A methionine on an exposed strand lay at the centre of this site on a cupin domain-containing protein from the Asgard group. The binder was a 113-residue nanobody, numbered sequentially along its chain rather than by an antibody scheme. All structures and binding outcomes were computed, not measured.

Target sequence: MTDMKIINFNNVEPIEMVPGIFRHTLIFTNNVMMVYFDLKKDAELPMHSHPHTQMGYIVKGKLEFHIYDKKYILKSGDSYLAPSNIEHGARVIEDCIVIDVFNPARDDYK

Starting binder: EVQLVESGGGVVQPGGSLRLSCVASRITDNIKFMAWYRQTPGNQRDWLATILIGETNYYADSVKGRFTVSRDNAKNTVYLQMNSLRPEDTALYYCRDNVHKYWGQGTLVTVSS

Predicted starting complex, target first:
């Protein structure tokens, strides 16, 4: 798909991935996908991996990001990188809004 | 109308194994984000696992390493393989379609000596 697309997250039904973690798939091409995540306080995203490279940006809130057997406290304005096939996870400290970008696009999120 | 039917529950001794099945009927293309839950009397349903396409599945800490989820898209079926069962795993087990938010009726697992 080569056409420009404009979308508001309010027009995308959320999908609950695990308790308290809600996904709004926004826009994508074959090569890149942007996703809006709504993360509720105390939710936990288990350690997982995928072949897609993932970059994230914390719009607001506070979360404990887990990667490489380390924990990092991230807050508004922070960014992170989960390289291809590297296990990562998180614990949500305060309600978060996160924008994630995947390369390539995740077919399972379409 | 989506219908989810769990099966495979039963009575098993501690340390034993069971495989639960969840068949989704009247869904032609929606078996993408299915999850397993369990419930003991008087408690809320506890999330166990979420089945994903083409990546590692998500597991609750209480079952990670003991339970495994899998899927057969041709049969519209998801499975929960439960190994090393403990008495605290005794519960009514449900599958859920997280896309359409439907629940199955549940299948009972009893782990007792």
């Amino acid at each position: 798909m080569t056409d420009m697309k404009i979308i508001n997250f309010n027009n995308v039904e959320p999908i609950e991935m695990v308790p308290g973690i809600f996904r709004h798939t926004l826009i994508f091409t074959n090569n890149v996908m942007m996703v809006y995540f709504d993360l509720k306080k105390d939710a936990e995203l288990p350690m997982h991996s995928h072949p897609h490279t993932q970059m994230g940006y914390i719009v607001k809130g506070k979360l404990e990001f887990h990667i490489y057997d380390k924990k990092y406290i991230l807050k508004s304005g922070d960014s992170y990188l989960a390289p291809s096939n590297i296990e990562h996870g998180a614990r949500v400290i305060e309600d978060c809004i996160v924008i994630d970008v995947f390369n390539p696009a995740r077919d399972d999120y379409k | 109308e989506v219908q989810l039917v769990e099966s495979g529950g039963g009575v098993v001794q501690p340390g034993g194994s069971l495989r639960l099945s969840c068949v989704a009927s009247r869904i032609t293309d929606n078996i993408k984000f299915m999850a397993w839950y369990r419930q003991t009397p008087g408690n809320q349903r506890d999330w166990l696992a979420t089945i994903l396409i083409g990546e590692t599945n998500y597991y609750a800490d209480s079952v990670k390493g003991r339970f495994t989820v899998s899927r057969d898209n041709a049969k519209n079926t998801v499975y929960l393989q439960m190994n090393s069962l403990r008495p605290e795993d005794t519960a009514l087990y449900y599958c859920r379609d997280n896309v359409h938010k439907y629940w199955g009726q549940g299948t009972l697992v009893t782990v007792s000596s």

In the starting model, binder Thr50 and Asn98 hydrogen-bonded to the backbone of target Met17 and Glu16, while binder Phe33, Trp47 and Tyr58 packed nearby. Each variant mutated the baseline, the best binder so far, and was compared with it.

## Variant 1

Phenylalanine 33 to valine (CDR1) and valine 99 to isoleucine (CDR3) were evaluated together. Predicted verdict: a large gain. Phe33 had touched target Ile15, Met17, Arg23, Asp108 and Tyr109; valine kept only Ile15, which Ile99 also packed against. Binder Leu52 gained contact with target Asp108, so removing the ring may have let the binder settle better. This became the baseline.

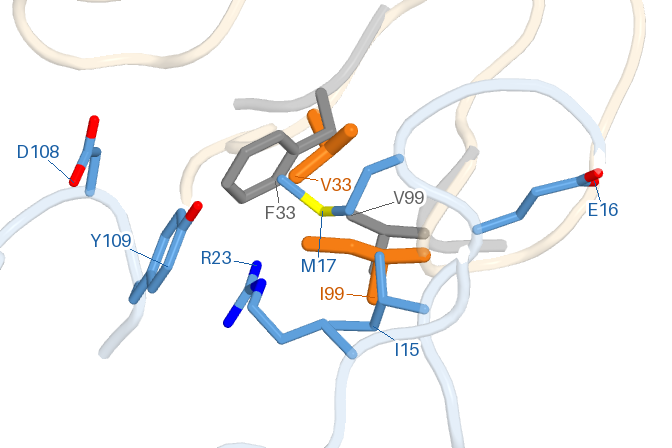
Phenylalanine 33 to valine and valine 99 to isoleucine near target Ile15 and Met17, with old side chains gray, new ones orange and target residues blue. Only one of the repeated predictions is pictured each time, with dashes for its possible hydrogen bonds; only those that persist from model to model count as bonds in the text.

## Variant 2

Predicted binding verdict for threonine 50 to valine (CDR2) with asparagine 98 to valine: much worsened. No reliable pose emerged. Valine's side chain cannot hydrogen-bond, so the links to the backbone of target Met17 and Glu16 were probably lost.

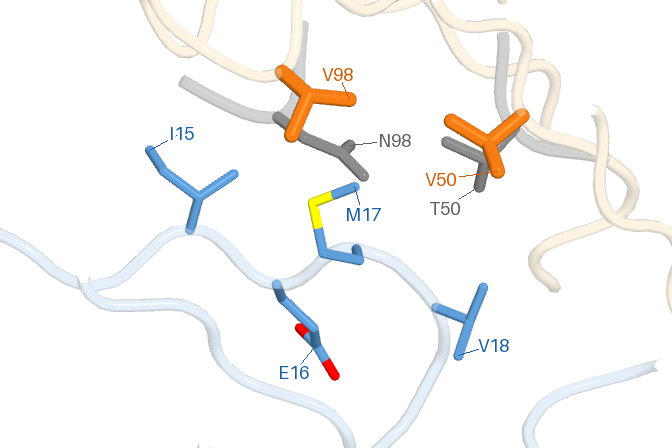
Threonine 50 and asparagine 98 to valine, beside target Glu16 and Met17.

## Variant 3

Put simply, tyrosine 58 to aspartate with tyrosine 59 to phenylalanine, both in CDR2, made the modelled binder stick far less tightly. Its placement became uncertain. Tyr59 had only grazed target Pro46, but Tyr58 had covered target Val18, Leu45, Pro46 and His48, a mostly nonpolar patch ill suited to a carboxylate.

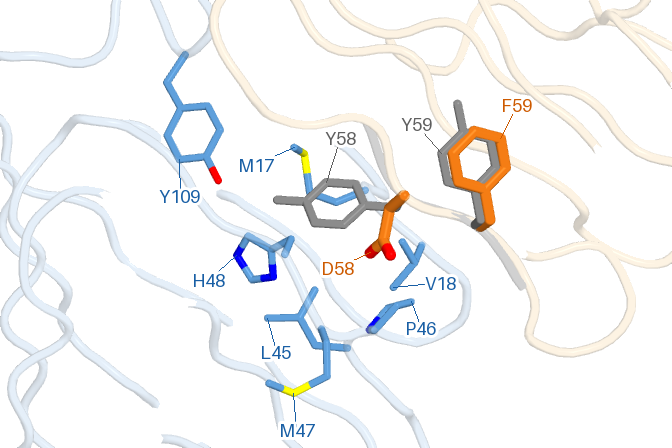
Tyrosine 58 to aspartate and tyrosine 59 to phenylalanine, overlaid on the earlier pose near target Val18 and Pro46.

## Variant 4

With aspartate 29 to tyrosine, isoleucine 53 to leucine, asparagine 57 to alanine and isoleucine 99 to valine, the forecast for binding was improvement. Positions 29 (CDR1) and 57 (CDR2) made no lasting contact, Leu53 eased away from target Asp108, and Val99 stayed against target Ile15. These contacts did not explain the gain. All four mutations entered the baseline.

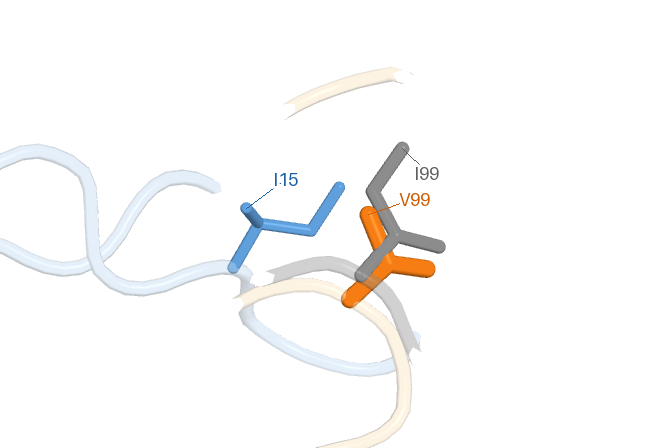
Isoleucine 99 to valine, beside target Ile15.

## Variant 5

Once leucine 52 to threonine, tyrosine 59 to leucine, arginine 96 to glutamate and asparagine 98 to glycine were introduced, predicted binding was far looser. In CDR2, Thr52 traded packing against target Met17, Asp108 and Tyr109 for a hydrogen bond to Asp108. Both CDR3 positions let go of target Glu16, and the salt bridge that binder Lys101 formed there apparently could not compensate.

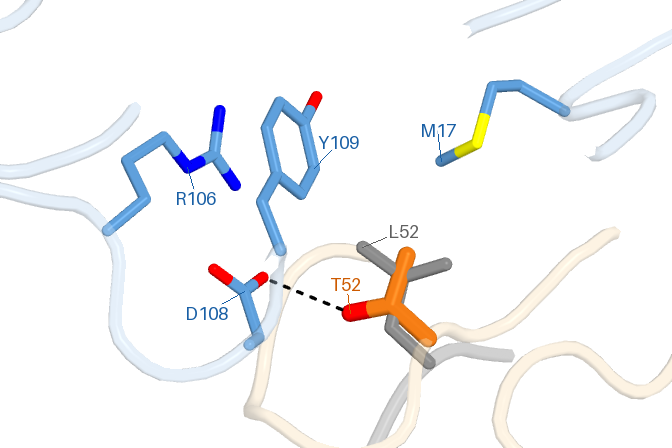
Leucine 52 to threonine, near target Met17, Asp108 and Tyr109.

## Variant 6

Threonine 50 to phenylalanine, leucine 52 to lysine, tyrosine 59 to arginine and arginine 96 to serine were evaluated together. Predicted verdict: a large loss. The model found no convincing pose. A ring and a charge around target Met17 may have been hard to accommodate, and serine could not bridge to target Glu16.

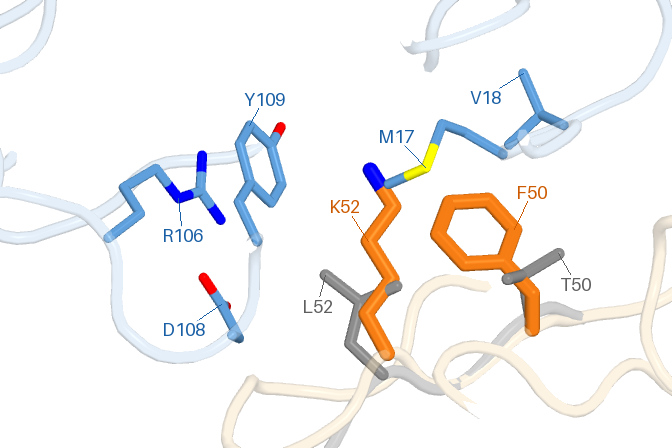
Leucine 52 to lysine and threonine 50 to phenylalanine, overlaid on the earlier pose near target Met17.

## Variant 7

Predicted binding verdict for leucine 52 to asparagine with threonine 56 to lysine (CDR2): much worsened. Asn52 hydrogen-bonded to target Asp108 but left Met17 and Tyr109. Lys56 exchanged threonine's bond to target Asp108 for contacts with His48 and the Ser49 backbone. New polar bonds again seemed a poor substitute for leucine's packing.

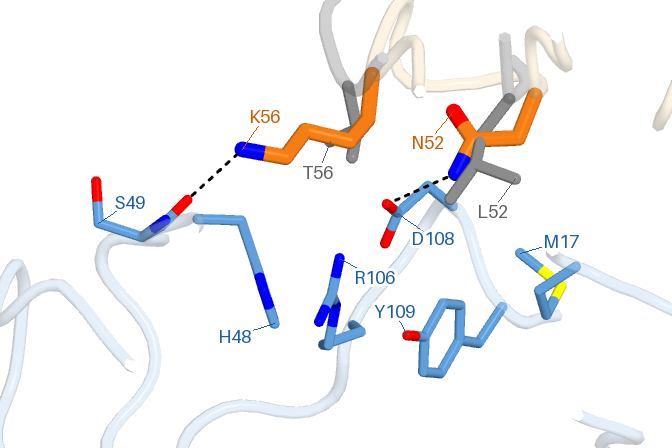
Leucine 52 to asparagine and threonine 56 to lysine, near target Met17, His48 and Asp108.

## Variant 8

Put simply, tyrosine 58 to alanine with tyrosine 59 to arginine greatly weakened the modelled grip. Ala58 only brushed target Val18 and Pro46, while position 59 stayed peripheral. The missing ring was the likelier cause.

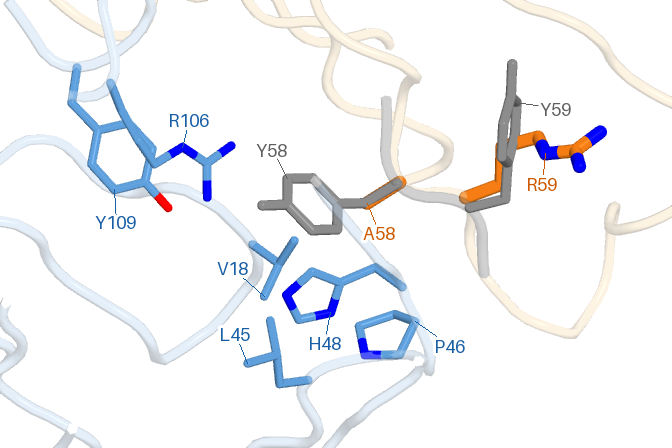
Tyrosine 58 to alanine and tyrosine 59 to arginine, near target Val18, Leu45 and Pro46.

## Variant 9

With threonine 50 to lysine and threonine 56 to isoleucine, the forecast was severe impairment. No dependable pose remained. Both hydroxyls were gone, and a long, charged lysine probably fitted badly where Thr50 had nestled against target Met17.

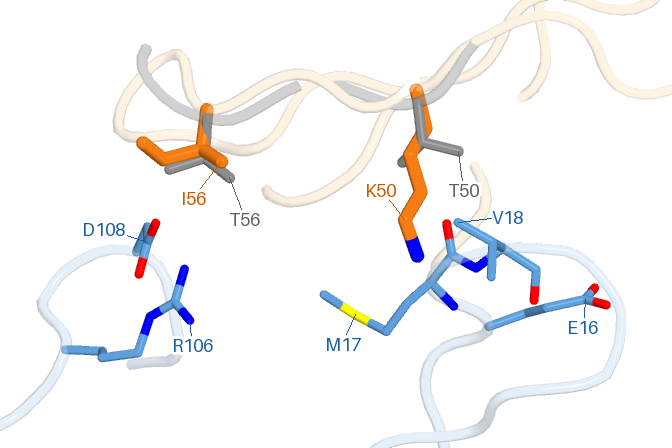
Threonine 50 to lysine and threonine 56 to isoleucine, overlaid on the earlier pose near target Met17 and Asp108.

## Variant 10

Once valine 33 to serine and tyrosine 58 to glycine were introduced, predicted binding was far looser. The binder could not be placed with confidence, plausibly because nonpolar cover was stripped from both target Ile15 and the patch around Val18.

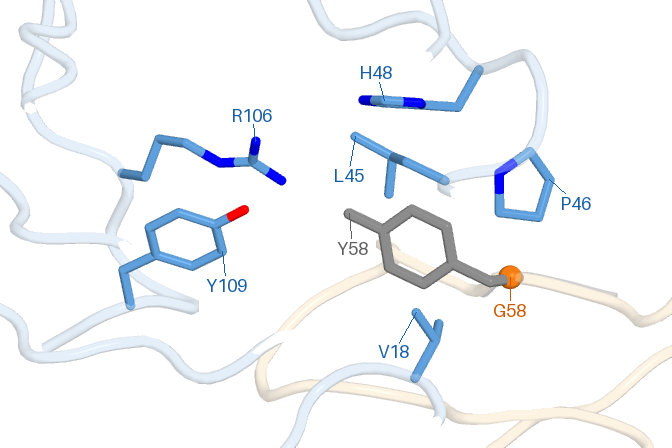
Tyrosine 58 to glycine, near target Val18, Leu45, Pro46 and His48.

## Variant 11

Threonine 50 to isoleucine and asparagine 98 to lysine were evaluated together. Predicted verdict: a large loss. The pose was again unresolved, suggesting that the backbone of target Glu16 and Met17 needed short polar partners.

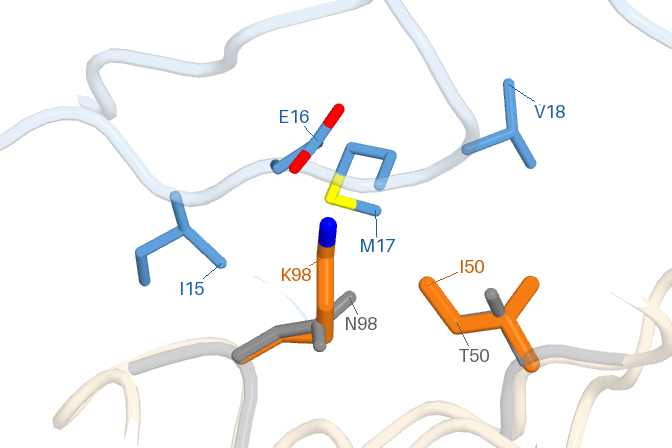
Asparagine 98 to lysine and threonine 50 to isoleucine, overlaid on the earlier pose near target Glu16 and Met17.

## Variant 12

Predicted binding verdict for leucine 52 to phenylalanine with leucine 53 to asparagine: much worsened. Phe52 kept leucine's three partners and position 53 still skimmed target Asp108. Binder Tyr58 lost target Pro46 but gained a hydrogen bond to His48. The extra bulk may have shifted CDR2, though the contacts explained little.

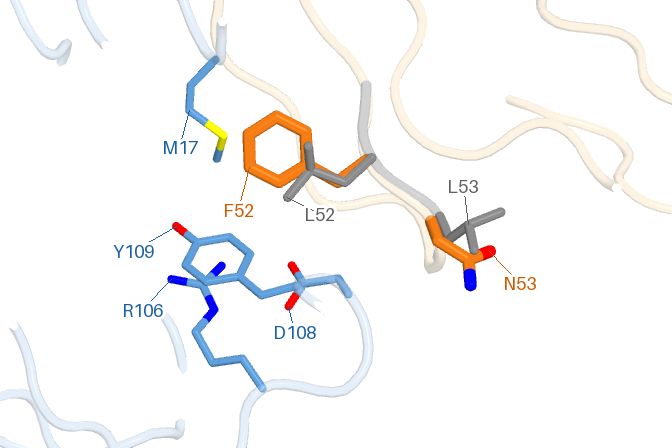
Leucine 52 to phenylalanine and leucine 53 to asparagine, near target Met17, Asp108 and Tyr109.

## Variant 13

Put simply, leucine 52 to asparagine with asparagine 98 to leucine made the modelled binder stick far less tightly. Asn52 kept only target Asp108. Leu98 lost the hydrogen bond to target Glu16, and binder Arg96 lost its salt bridge there. Each position seemed to have received the chemistry that suited the other.

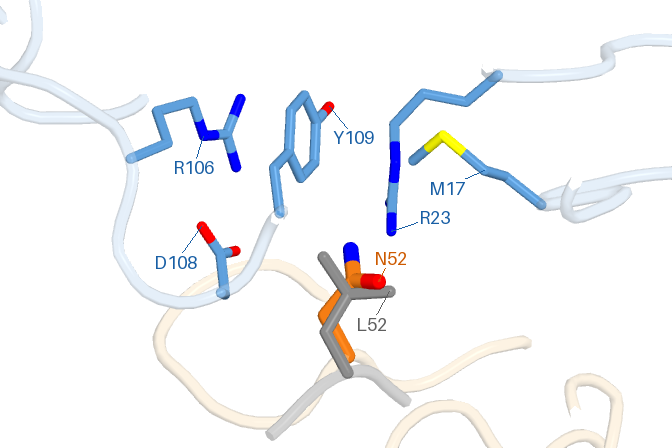
Leucine 52 to asparagine, near target Met17, Asp108 and Tyr109.

## Variant 14

With asparagine 30 to isoleucine (CDR1) and threonine 56 to isoleucine, the forecast was essentially no change. Position 30 stayed off the target. Ile56 gave up the hydrogen bond to target Asp108 and leaned on His50, so that bond appeared replaceable. The baseline was retained.

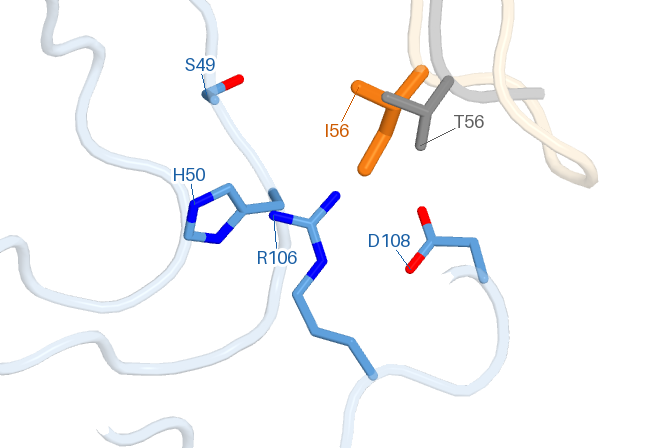
Threonine 56 to isoleucine, near target His50 and Asp108.

## Variant 15

Once arginine 96 to glycine and asparagine 98 to glycine were introduced, predicted binding was far looser. The salt bridge to target Glu16 vanished, although the Gly98 backbone and binder His100 both hydrogen-bonded to that residue. The lost charge pair and a floppier CDR3 may both have mattered.

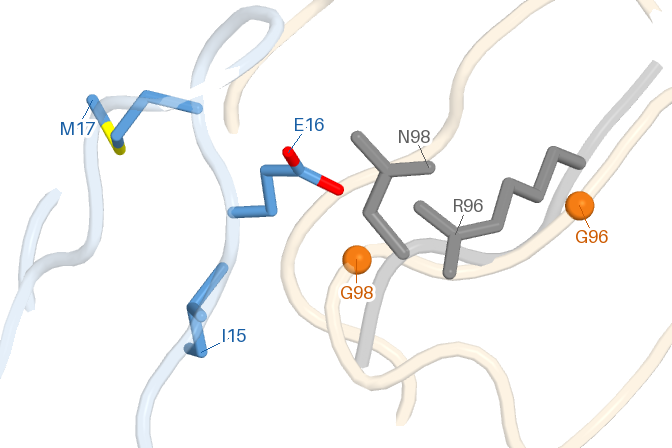
Arginine 96 and asparagine 98 to glycine, beside target Glu16.

## Variant 16

Leucine 53 to alanine, tyrosine 58 to phenylalanine, tyrosine 59 to asparagine and arginine 96 to phenylalanine were evaluated together. Predicted verdict: a loss. Phe58 kept all four of tyrosine's partners and Ala53 packed against target Asp108, but Phe96 abandoned target Glu16. The preserved ring at 58 may have limited the damage.

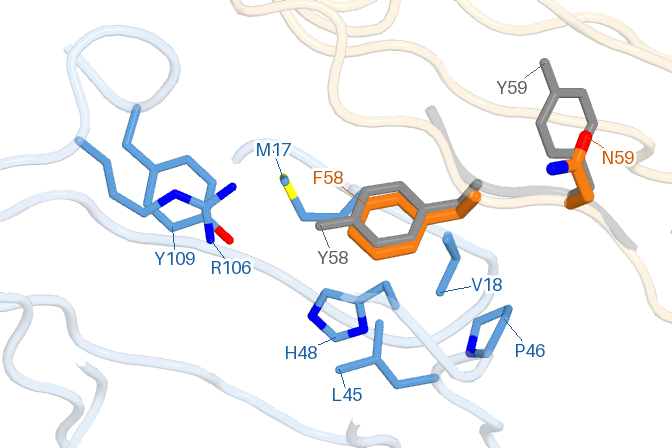
Tyrosine 58 to phenylalanine and tyrosine 59 to asparagine, near target Val18, Pro46 and His48.

## Variant 17

Predicted binding verdict for leucine 52 to isoleucine, threonine 56 to glycine, tyrosine 58 to isoleucine and arginine 96 to lysine: much worsened. Ile52 lost target Tyr109, Ile58 lost target Leu45 and His48, Gly56 made no lasting contact, and Lys96 hardly reached target Glu16. Keeping hydrophobicity or charge seemed insufficient without the original shape and reach.

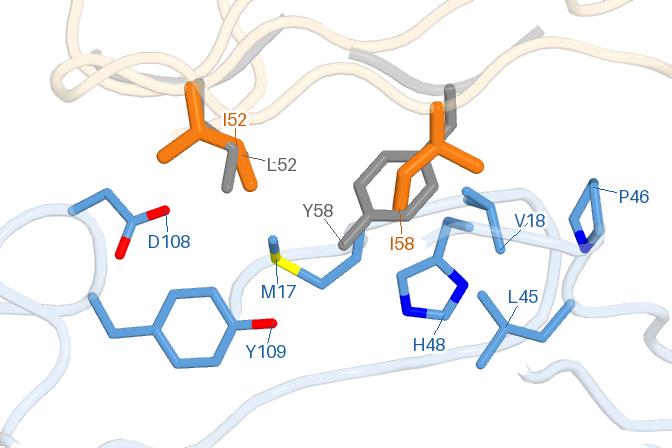
Tyrosine 58 and leucine 52 to isoleucine, near target Met17, Leu45, His48 and Tyr109.

## Variant 18

Put simply, glutamate 55 to glycine with threonine 56 to phenylalanine, both in CDR2, made the modelled binder stick more tightly. Glu55 had no stable contact in this baseline, and neither did glycine. Phe56 replaced the bond to target Asp108 with packing against His48, and binder framework Lys64 reached the backbone of target Met47. Ring packing, a more pliable loop, or both could have helped. This became the baseline.

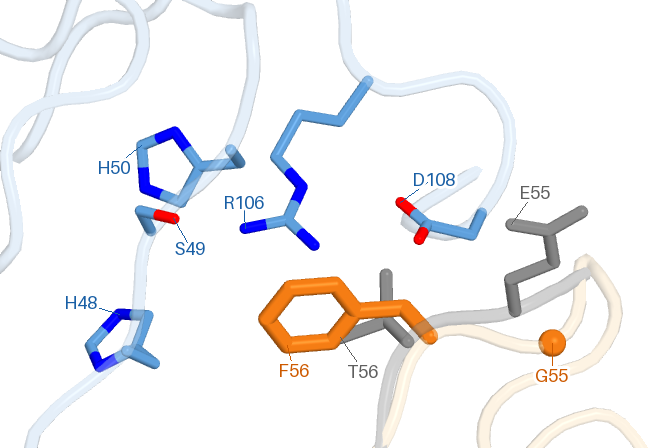
Threonine 56 to phenylalanine and glutamate 55 to glycine, near target His48 and Asp108.

## Variant 19

With phenylalanine 56 to glutamate and arginine 96 to asparagine, the forecast was severe impairment. Glu56 left target His48 and formed a salt bridge with Arg106, but lay near the like-charged Asp108. Asn96 lost target Glu16, and binder Leu52 slipped off target Asp108 and Tyr109. The new charge pair apparently could not offset all this.

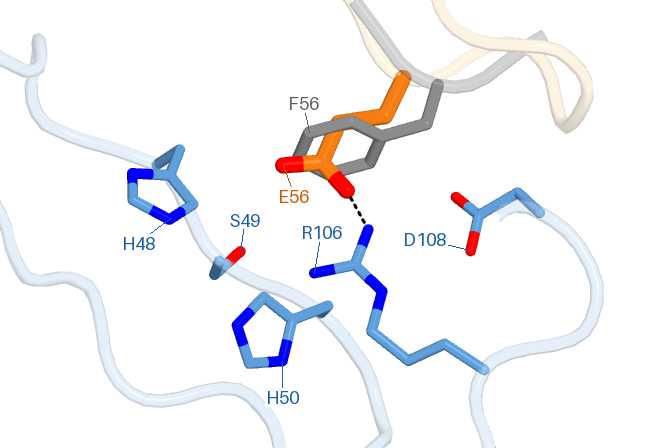
Phenylalanine 56 to glutamate, near target His48, Arg106 and Asp108.

## The resulting binder

Variant 18 was the best overall, predicted to bind far better than the start, with a confidently modelled interface. It carried Tyr29, Val33, Leu53, Gly55, Phe56 and Ala57.

Final binder: EVQLVESGGGVVQPGGSLRLSCVASRITYNIKVMAWYRQTPGNQRDWLATILLGGFAYYADSVKGRFTVSRDNAKNTVYLQMNSLRPEDTALYYCRDNVHKYWGQGTLVTVSS

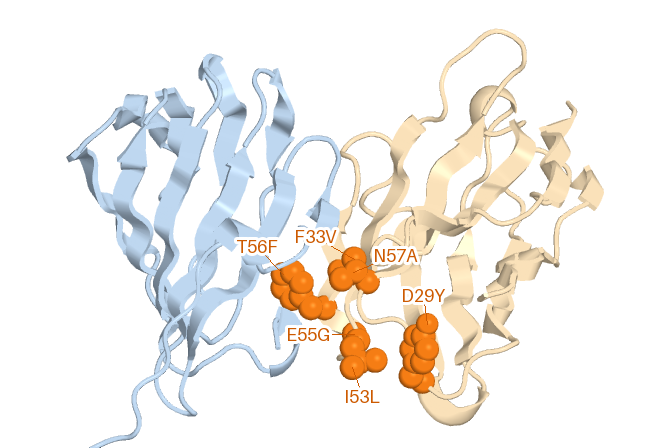
The final complex, with the target pale blue, the binder pale orange and side chains that differ from the start as orange spheres.

Because mutations always came in groups, individual roles remained inferences. Along the target strand, the predictions favored small nonpolar valines at binder positions 33 and 99 against Ile15, short polar Thr50 and Asn98 bonding to the backbone of Met17 and Glu16, and a long, positive Arg96 paired with Glu16.

Beside the strand, they favored binder Leu52 across target Met17, Asp108 and Tyr109, an aromatic ring at binder position 58 over target Val18, Leu45 and His48, and binder Phe56 against that same histidine. Binder Trp47, never mutated, covered target Val18, Pro19 and Pro46.

The predictions argued against replacing Thr50, Arg96 or Asn98, making position 52 polar or bulkier, and removing the ring at 58. Position 56 was more forgiving, though both variants with a charge there fared poorly.